# Side-chain substitutions in a minibinder against a HEAT repeat protein

A surface that mixes arginines with tryptophans and prolines poses a chemical problem: a partner must cover nonpolar rings while leaving nearby charges paired or solvated. The target, a HEAT repeat domain-containing protein from Mycobacteriales, presented such a site to an 80-residue minibinder.

Target sequence: MPGRIWQTTPQRSVERECQGRGRIPFAEACCRMLDGDDSDPGLIVALGGPPGQALIDRGLPPHLRYWLRVWAARGLFWAWDDLALPQLIEAGEDEHWRVREWVGKIAGRYALPRTREVLERLVHDDVPRVRTAAVRALGVLGDD

Starting binder sequence: MESESESSSSESKRIKKEAAPLLEKIKELYQEVENEKQFKKFLKKVDKLLDKFLDDPAGQYVFAQLIKSFPDNKHKFKSQ

The predicted pose of the binder on its target:
């Protein structure tokens, strides 16, 4: 519902979209968007809601395009599949801190041991919230 | 996606009422934007103001309104 109240939550919208596409296709689509794809307007709206539709209507301004990657990460937070692990690890080097924060949150939520090396880098991130997410995720993973 | 009520609902009115002060503050900040550097600073301020509301219906409404309402910075820079 462009320019109107989002009638659901991000979590419910993600879960509905995942159910509709299937778990694997949904995770694959999120991975493409996390990698910079902007060619799936249905996904942009499902993940971003009214802000997503507004970005599409404005022609995806370059300085706001990072929100697509942020929302793709949020989609994987609510509807994870292990096939996304390589793209998640790569997203730990994303230029935008909101994406890097989601990497930490996802790694912690799903206790992803293969993210340990990325998390150990992120505890030294320039941005405090990214460091906090990484520290919490390492706490979930525990000692080697 | 099922919608229970799209307009005139008490929940929708409450959300828009919650959003109004935040929208007014952001409009005030935008009035001072004259170039790309100031626009980037403005976006950082907006990012912080919306941060705790990004999953909240009022915050989503504000974000969508800002995207729709604020001009493309290309036009602003070319005219300056």
């Amino acid at each position: 519902m462009p320019g109107r109240i989002w009638q659901t939550t991000p979590q419910r919208s993600v879960e509905r979209e995942c159910q509709g596409r299937g778990r694997i296709p949904f995770a694959e689509a999120c991975c493409r968007m996390l990698d910079g794809d902007d060619s799936d307007p249905g996904l942009i709206v499902a993940l971003g809601g009214p802000p997503g539709q507004a970005l599409i209507d404005r022609g995806l301004p370059p300085h706001l395009r990072y929100w697509l990657r942020v929302w793709a990460a949020r989609g994987l937070f609510w509807a994870w599949d292990d096939l996304a692990l390589p793209q998640l690890i790569e997203a730990g080097e994303d230029e935008h801190w909101r994406v890097r924060e989601w990497v930490g949150k996802i790694a912690g939520r799903y206790a992803l041991p293969r993210t340990r090396e990325v998390l150990e880098r992120l505890v030294h991130d320039d941005v405090p919230r990214v460091r906090t997410a990484a520290v919490r995720a390492l706490g979930v993973l525990g000692d080697d | 996606m099922e919608s229970e009520s799209e307009s005139s609902s008490s929940e929708s009115k409450r959300i828009k009422k919650e959003a109004a002060p935040l929208l007014e503050k952001i409009k005030e900040l935008y009035q001072e934007v004259e170039n790309e550097k100031q626009f980037k600073k403005f976006l950082k301020k907006v990012d912080k103001l919306l941060d705790k509301f990004l999953d909240d219906p009022a915050g989503q409404y504000v974000f969508a309104q800002l995207i729709k309402s604020f001009p493309d910075n290309k036009h602003k820079f070319k005219s300056q």

All structures and binding outcomes were predicted in silico, and none was measured. Each candidate was made from, and compared with, the best design so far, and all substitutions were in the binder.

## 1. A64D and N73R

With A64D and N73R introduced, predicted affinity fell. Binder A64, in helix 3, had rested against target P50 and P51, while loop residue N73 had no steady partner. The candidate could not be placed reliably and was dropped. A carboxylate beside two proline rings was a plausible cost, although it was not tested alone.

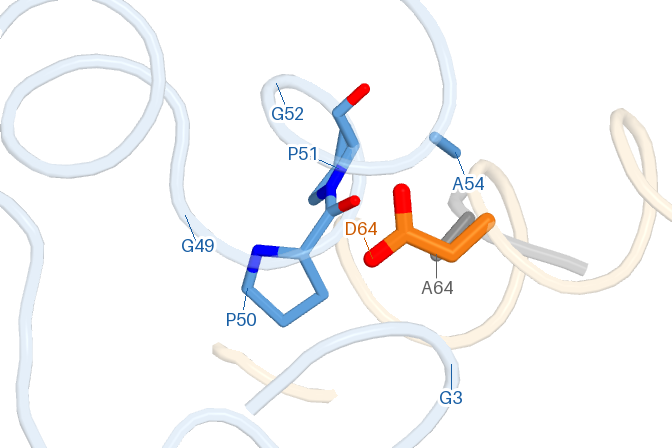
A64D overlaid on the earlier pose near target P50 and P51, with the old side chain gray, the new one orange and target residues blue. These views use one predicted model apiece and draw its polar contacts as dashes; a bond that most other predictions lack is treated as absent in the text.

## 2. L43V and D51Q

For L43V with D51Q, modelled binding went down. In binder helix 2, L43 had grazed target H63, and D51 had formed salt bridges with target R98 and R129. No dependable pose emerged, and the pair was discarded. Neutral glutamine cannot supply those ion pairs, which may have contributed.

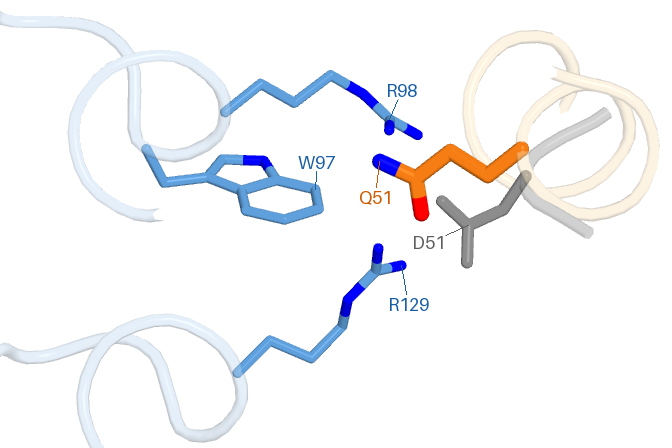
D51Q overlaid on the earlier pose, with target W97, R98 and R129.

## 3. F63K, I67A and P71M

Computed affinity after F63K, I67A and P71M stood below that of the starting design, which was retained. Binder F63 and I67, in helix 3, had together covered target P51, A54, L55, W67 and W71, while loop residue P71 had brushed target R58. The new pose was uncertain, but adding charge and removing bulk probably suited this nonpolar patch poorly.

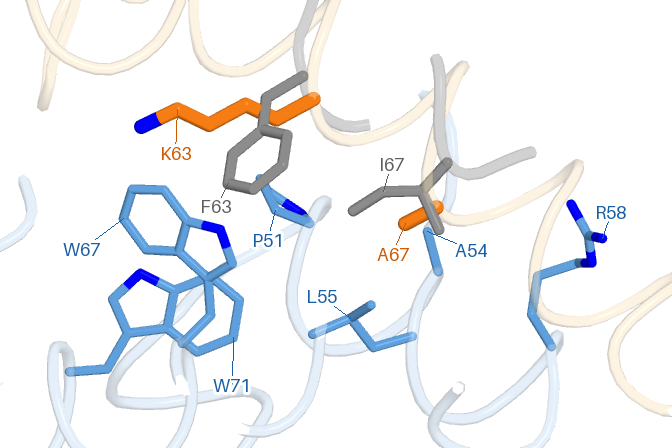
F63K and I67A overlaid on the earlier pose, with target P51, L55, W67 and W71.

## 4. F63L and I67V

The F63L and I67V candidate was predicted to bind less strongly. Both substitutions kept hydrophobic character but shrank side chains that had met target P51 and its surroundings. Without a reliable pose, the loss could not be traced to either, and the candidate was set aside.

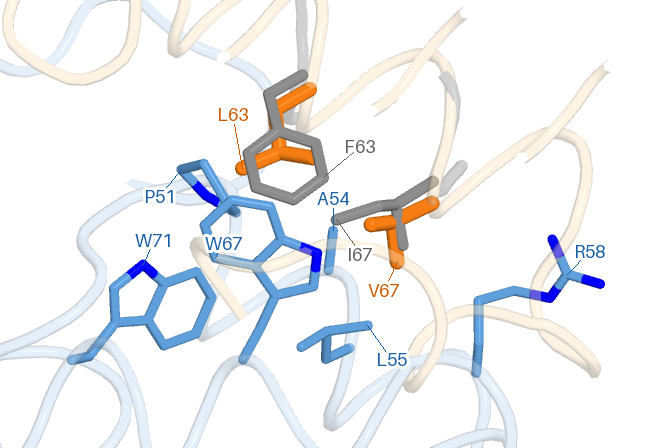
F63L and I67V overlaid on the earlier pose, with target P51, A54, L55 and W67.

## 5. L43G and Q65N

With L43G and Q65N introduced, expected affinity fell. Binder L43 and Q65 had only skimmed target H63 and G3, respectively, so their contacts explained little. Glycine may have destabilized helix 2, but the binding geometry was unresolved. The starting design remained in place.

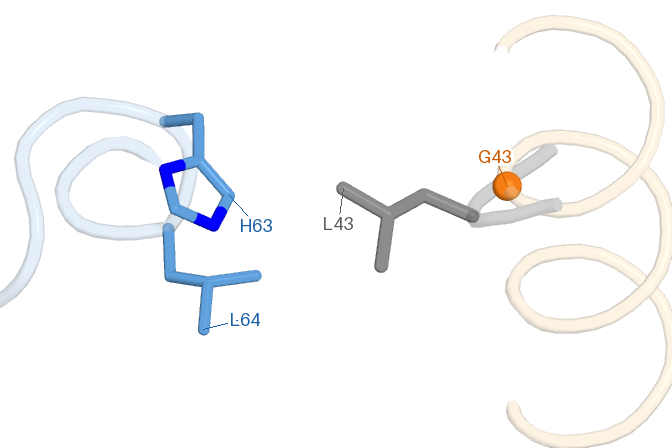
L43G overlaid on the earlier pose beside target H63 and L64.

## 6. Q60E, F63L and K68H

For Q60E, F63L and K68H, all in helix 3, predicted binding went up sharply. Binder E60 kept the contact with target W6 and formed a salt bridge to target R74, replacing the one from binder D55. L63 still met target P51 and W67 but no longer W71. H68 kept target A54 and added P2 and D57. Binder E36 and K40 also engaged target H63.

Glutamate seemed well suited to lying along a tryptophan while reaching an arginine, although no substitution could be credited alone. All three were carried forward.

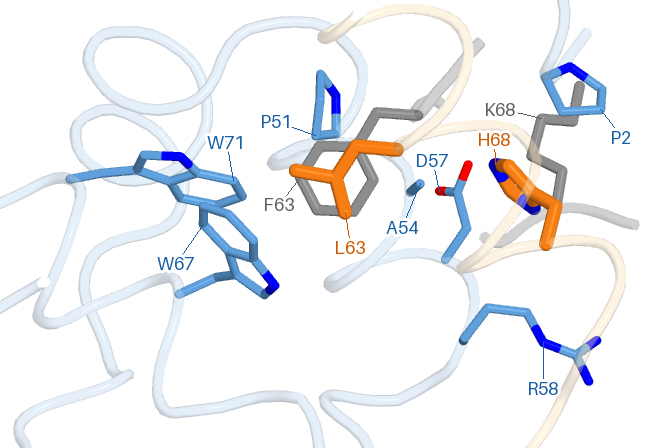
K68H and F63L with target P2, P51, A54, D57 and W67.

## 7. D47E and L63F

Modelled affinity after D47E and L63F stood far below that of the best design so far. Binder D47, in helix 2, had hydrogen-bonded to target W97 and held target R98 through a backbone hydrogen bond and a salt bridge. An extra methylene could have upset this arrangement, though restoring phenylalanine beside target P51 and W67 may also have mattered. The pose was unreliable, and neither change was kept.

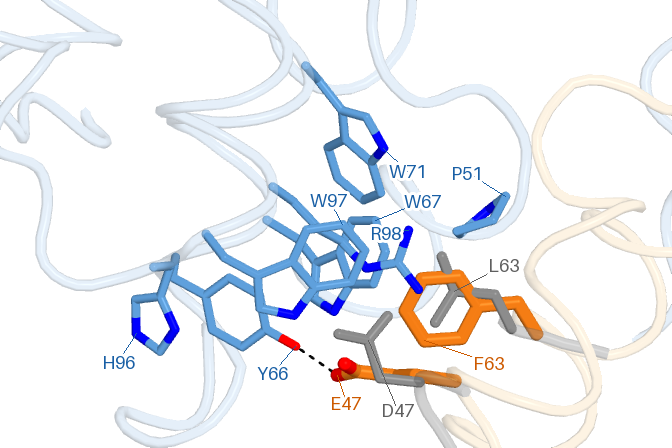
D47E and L63F with target P51, W67, W97 and R98.

## 8. E2L, K40Q and E60F

The candidate bearing E2L, K40Q and E60F was expected to bind less strongly and was dropped. Binder F60 lay against target W6 and P10 but gave up the salt bridge to R74. Q40 lost contact with target H63, and binder position 2 remained unengaged. The added ring contact apparently did not offset these losses.

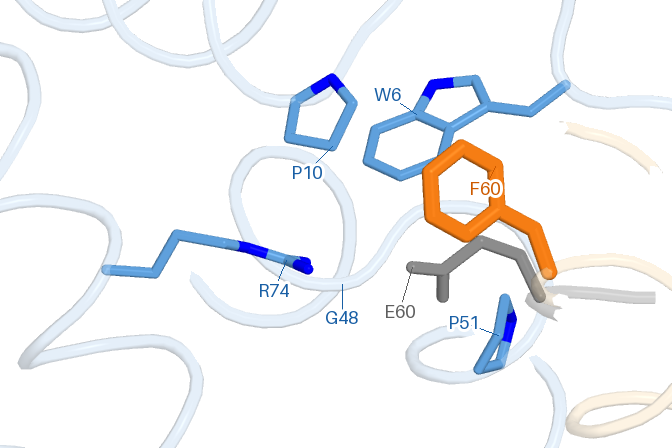
E60F with target W6, P10 and R74.

## 9. S12T and L54E

With S12T and L54E introduced, predicted affinity rose. Binder T12, in helix 1, settled against target I5, which serine had only grazed. In the loop after helix 2, L54 had scarcely reached target R98 and R129, whereas E54 formed a salt bridge with R129 despite lying near the like charge of target E101. Either gain could have helped, and both substitutions were kept.

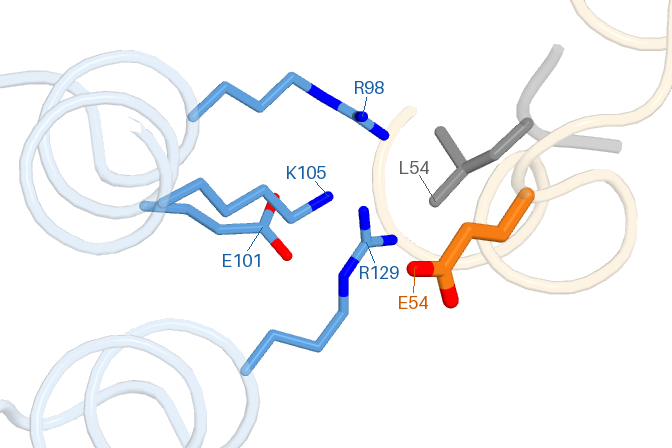
L54E with target R98, E101, K105 and R129.

## 10. K40E and L66F

For K40E with L66F, computed binding stayed about level. Binder E40 touched target H63 more lightly than lysine had, F66 in helix 3 gained a marginal contact with target L64, and binder L50 met target W67. These small shifts may have cancelled, and the pair was not adopted.

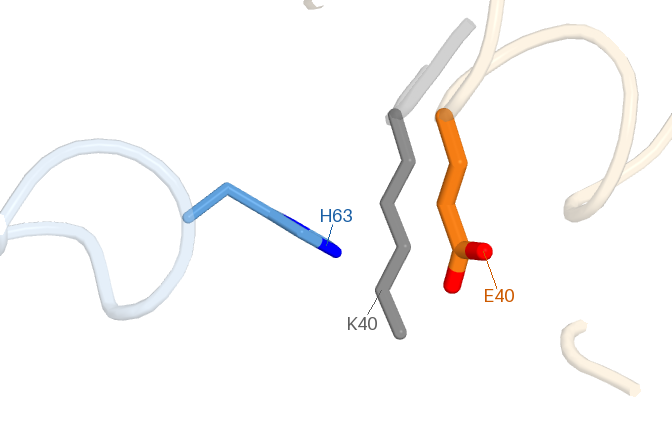
K40E beside target H63.

## 11. E54D and N73F

Predicted affinity after E54D and N73F stood above that of the best design so far, and both were carried forward. Binder D54 paired with target R98 as well as R129, while remaining near target E101. F73, like the asparagine it replaced, had no steady partner, but nearby binder P71 gained target P61. The shorter acid plausibly fitted the arginines better, though an indirect effect of F73 could not be excluded.

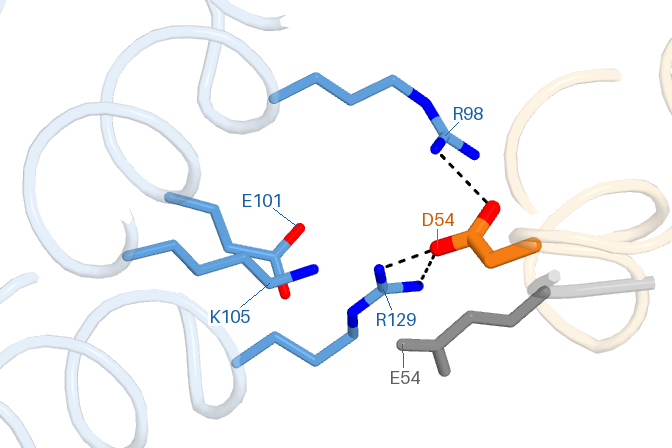
E54D with target R98, E101, K105 and R129.

## 12. Q38E, Q65E and F70V

The Q38E, Q65E and F70V candidate was predicted to bind much less strongly and was discarded. Binder E65, in helix 3, exchanged target P2 for a salt bridge with R4. V70 lost a faint contact with target L64, and binder position 38 stayed unengaged. Binder I67, H68 and P71 lost target L64, P2 and P61, respectively, suggesting that loosening around the end of helix 3 outweighed the new ion pair.

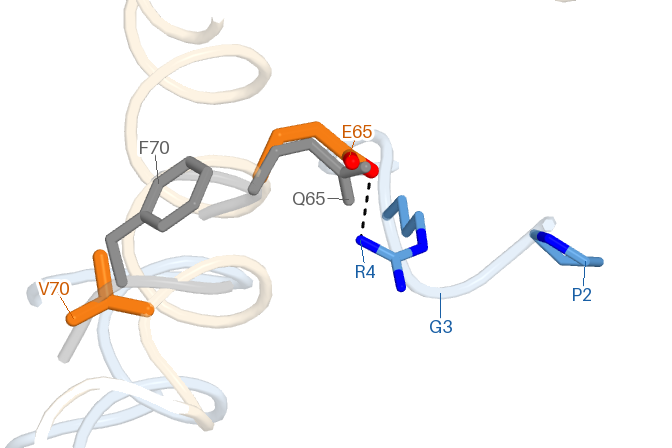
Q65E and F70V with target P2, G3 and R4.

## 13. D51S and K74L

With D51S and K74L introduced, modelled affinity fell. Binder S51 kept the backbone hydrogen bond to target R129 and touched W97, but lost the salt bridge. Loop position 74, previously free, now met target P61 and H63, while binder P71 lost P61 and binder I67 traded target L64 for R58. Either the missing charge or this rearrangement could have been responsible, and neither substitution was kept.

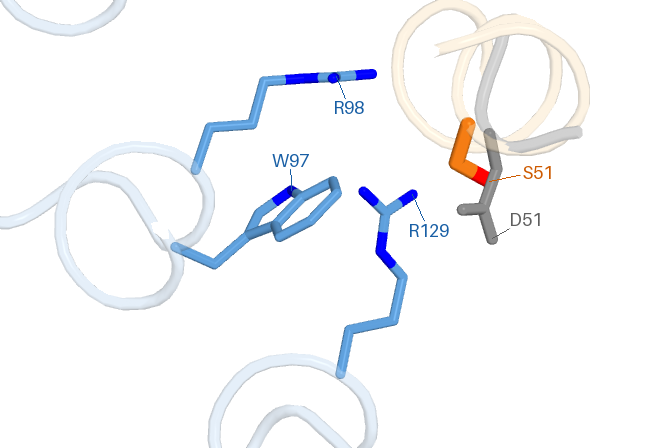
D51S with target W97, R98 and R129.

## 14. I15V, E60R and L66Y

For I15V, E60R and L66Y, expected binding went down steeply. Binder V15 still contacted target I5, and Y66 gained target L64. R60 lay against target W6 and P10 but replaced the acidic partner of R74 with a like charge, a probable cost even though binder D55 resumed that pairing. Binder E36 and K40 also released target H63. The candidate was dropped.

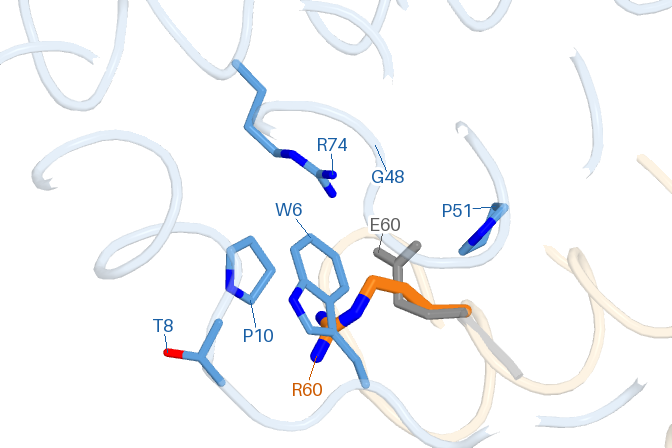
E60R with target W6, P10 and R74.

## 15. E2I and K74L

Computed affinity after E2I and K74L stood far below that of the best design so far, which was retained. Binder position 2 made no steady contact in either form. As in candidate 13, L74 took over target P61 from binder P71, and binder I67 traded target L64 for R58. The recurrence implicated K74L, but the contacts did not explain the larger loss.

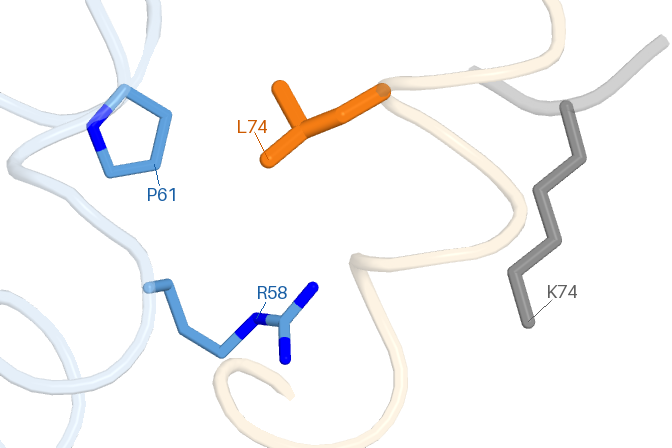
K74L with target R58 and P61, the earlier binder overlaid on the new pose.

## 16. D47E and E60V

The D47E and E60V candidate was predicted to bind far less strongly and was discarded. It lengthened the acid that had engaged target W97 and R98, and removed the charge that had paired with target R74. No trustworthy pose was obtained, but both polar anchors may have been disturbed.

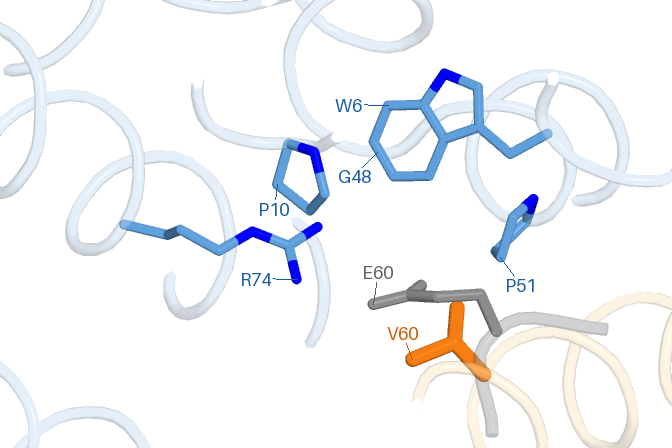
E60V overlaid on the earlier pose, with target W6, P10 and R74.

## 17. E4G, E60D and I67L

With E4G, E60D and I67L introduced, predicted affinity fell sharply, and none was kept. Binder D60 retained target W6 and the R74 salt bridge and added P51. L67 lost target L64 but gained a backbone hydrogen bond to R58, while binder position 4 stayed unengaged. Despite other new contacts, binder E36 and K40 no longer rested against target H63, nor binder P71 against R58. Altered shape may have mattered, but the contacts identified no single cause.

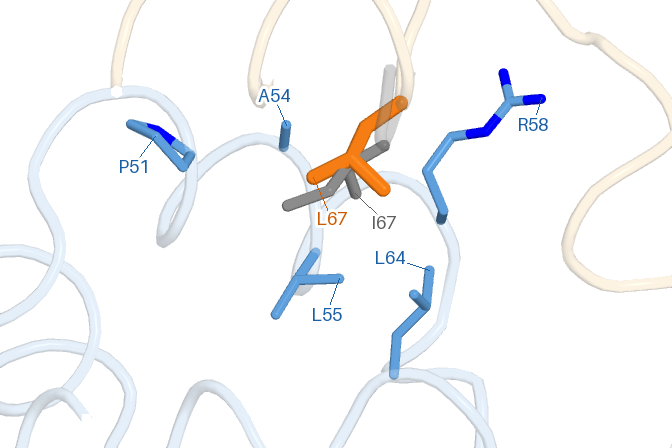
I67L with target P51, A54, L55, R58 and L64.

## Final design and target preferences

Candidate 11 was the best overall and was predicted to bind far more strongly than the starting design. It carried S12T, L54D, Q60E, F63L, K68H and N73F.

Final binder sequence: MESESESSSSETKRIKKEAAPLLEKIKELYQEVENEKQFKKFLKKVDKLLDKFDDDPAGEYVLAQLIHSFPDFKHKFKSQ

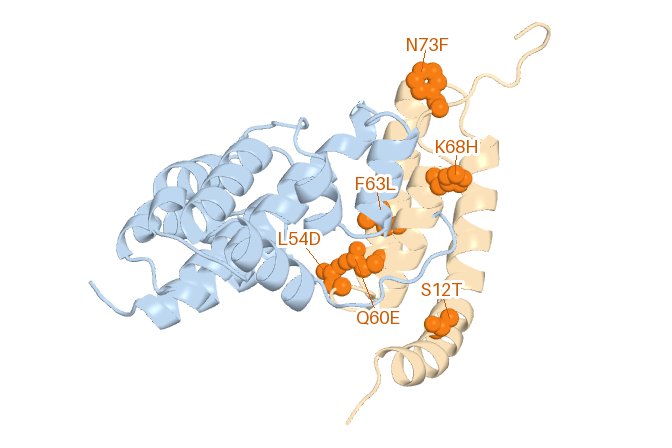
The final complex, with the target pale blue, the binder pale orange and side chains differing from the start as orange spheres.

The predictions favored a nonpolar face on helix 3 flanked by acids, although grouped substitutions left each individual preference an inference. Binder L63, A64 and I67 covered target P50, P51, A54, L55, L64 and W67. Aspartates at binder positions 47, 51 and 54 served target R98 and R129, and glutamate at 60 spanned target W6 and R74. At the edges, binder T12, I15 and Y61 offered nonpolar surface to target I5, binder E36, F39, K40 and L43 surrounded target H63, and binder H68 and P71 together engaged target P2, R58 and P61.

The predictions disfavored candidates that put charge at binder position 63 or 64, removed the acid at 51 or 60, replaced I67, shrank L43 or placed leucine at 74. Conserving charge was no safeguard, as candidates containing D47E or E60D also fared much worse, so the favored acids were specifically aspartate at 47 and glutamate at 60.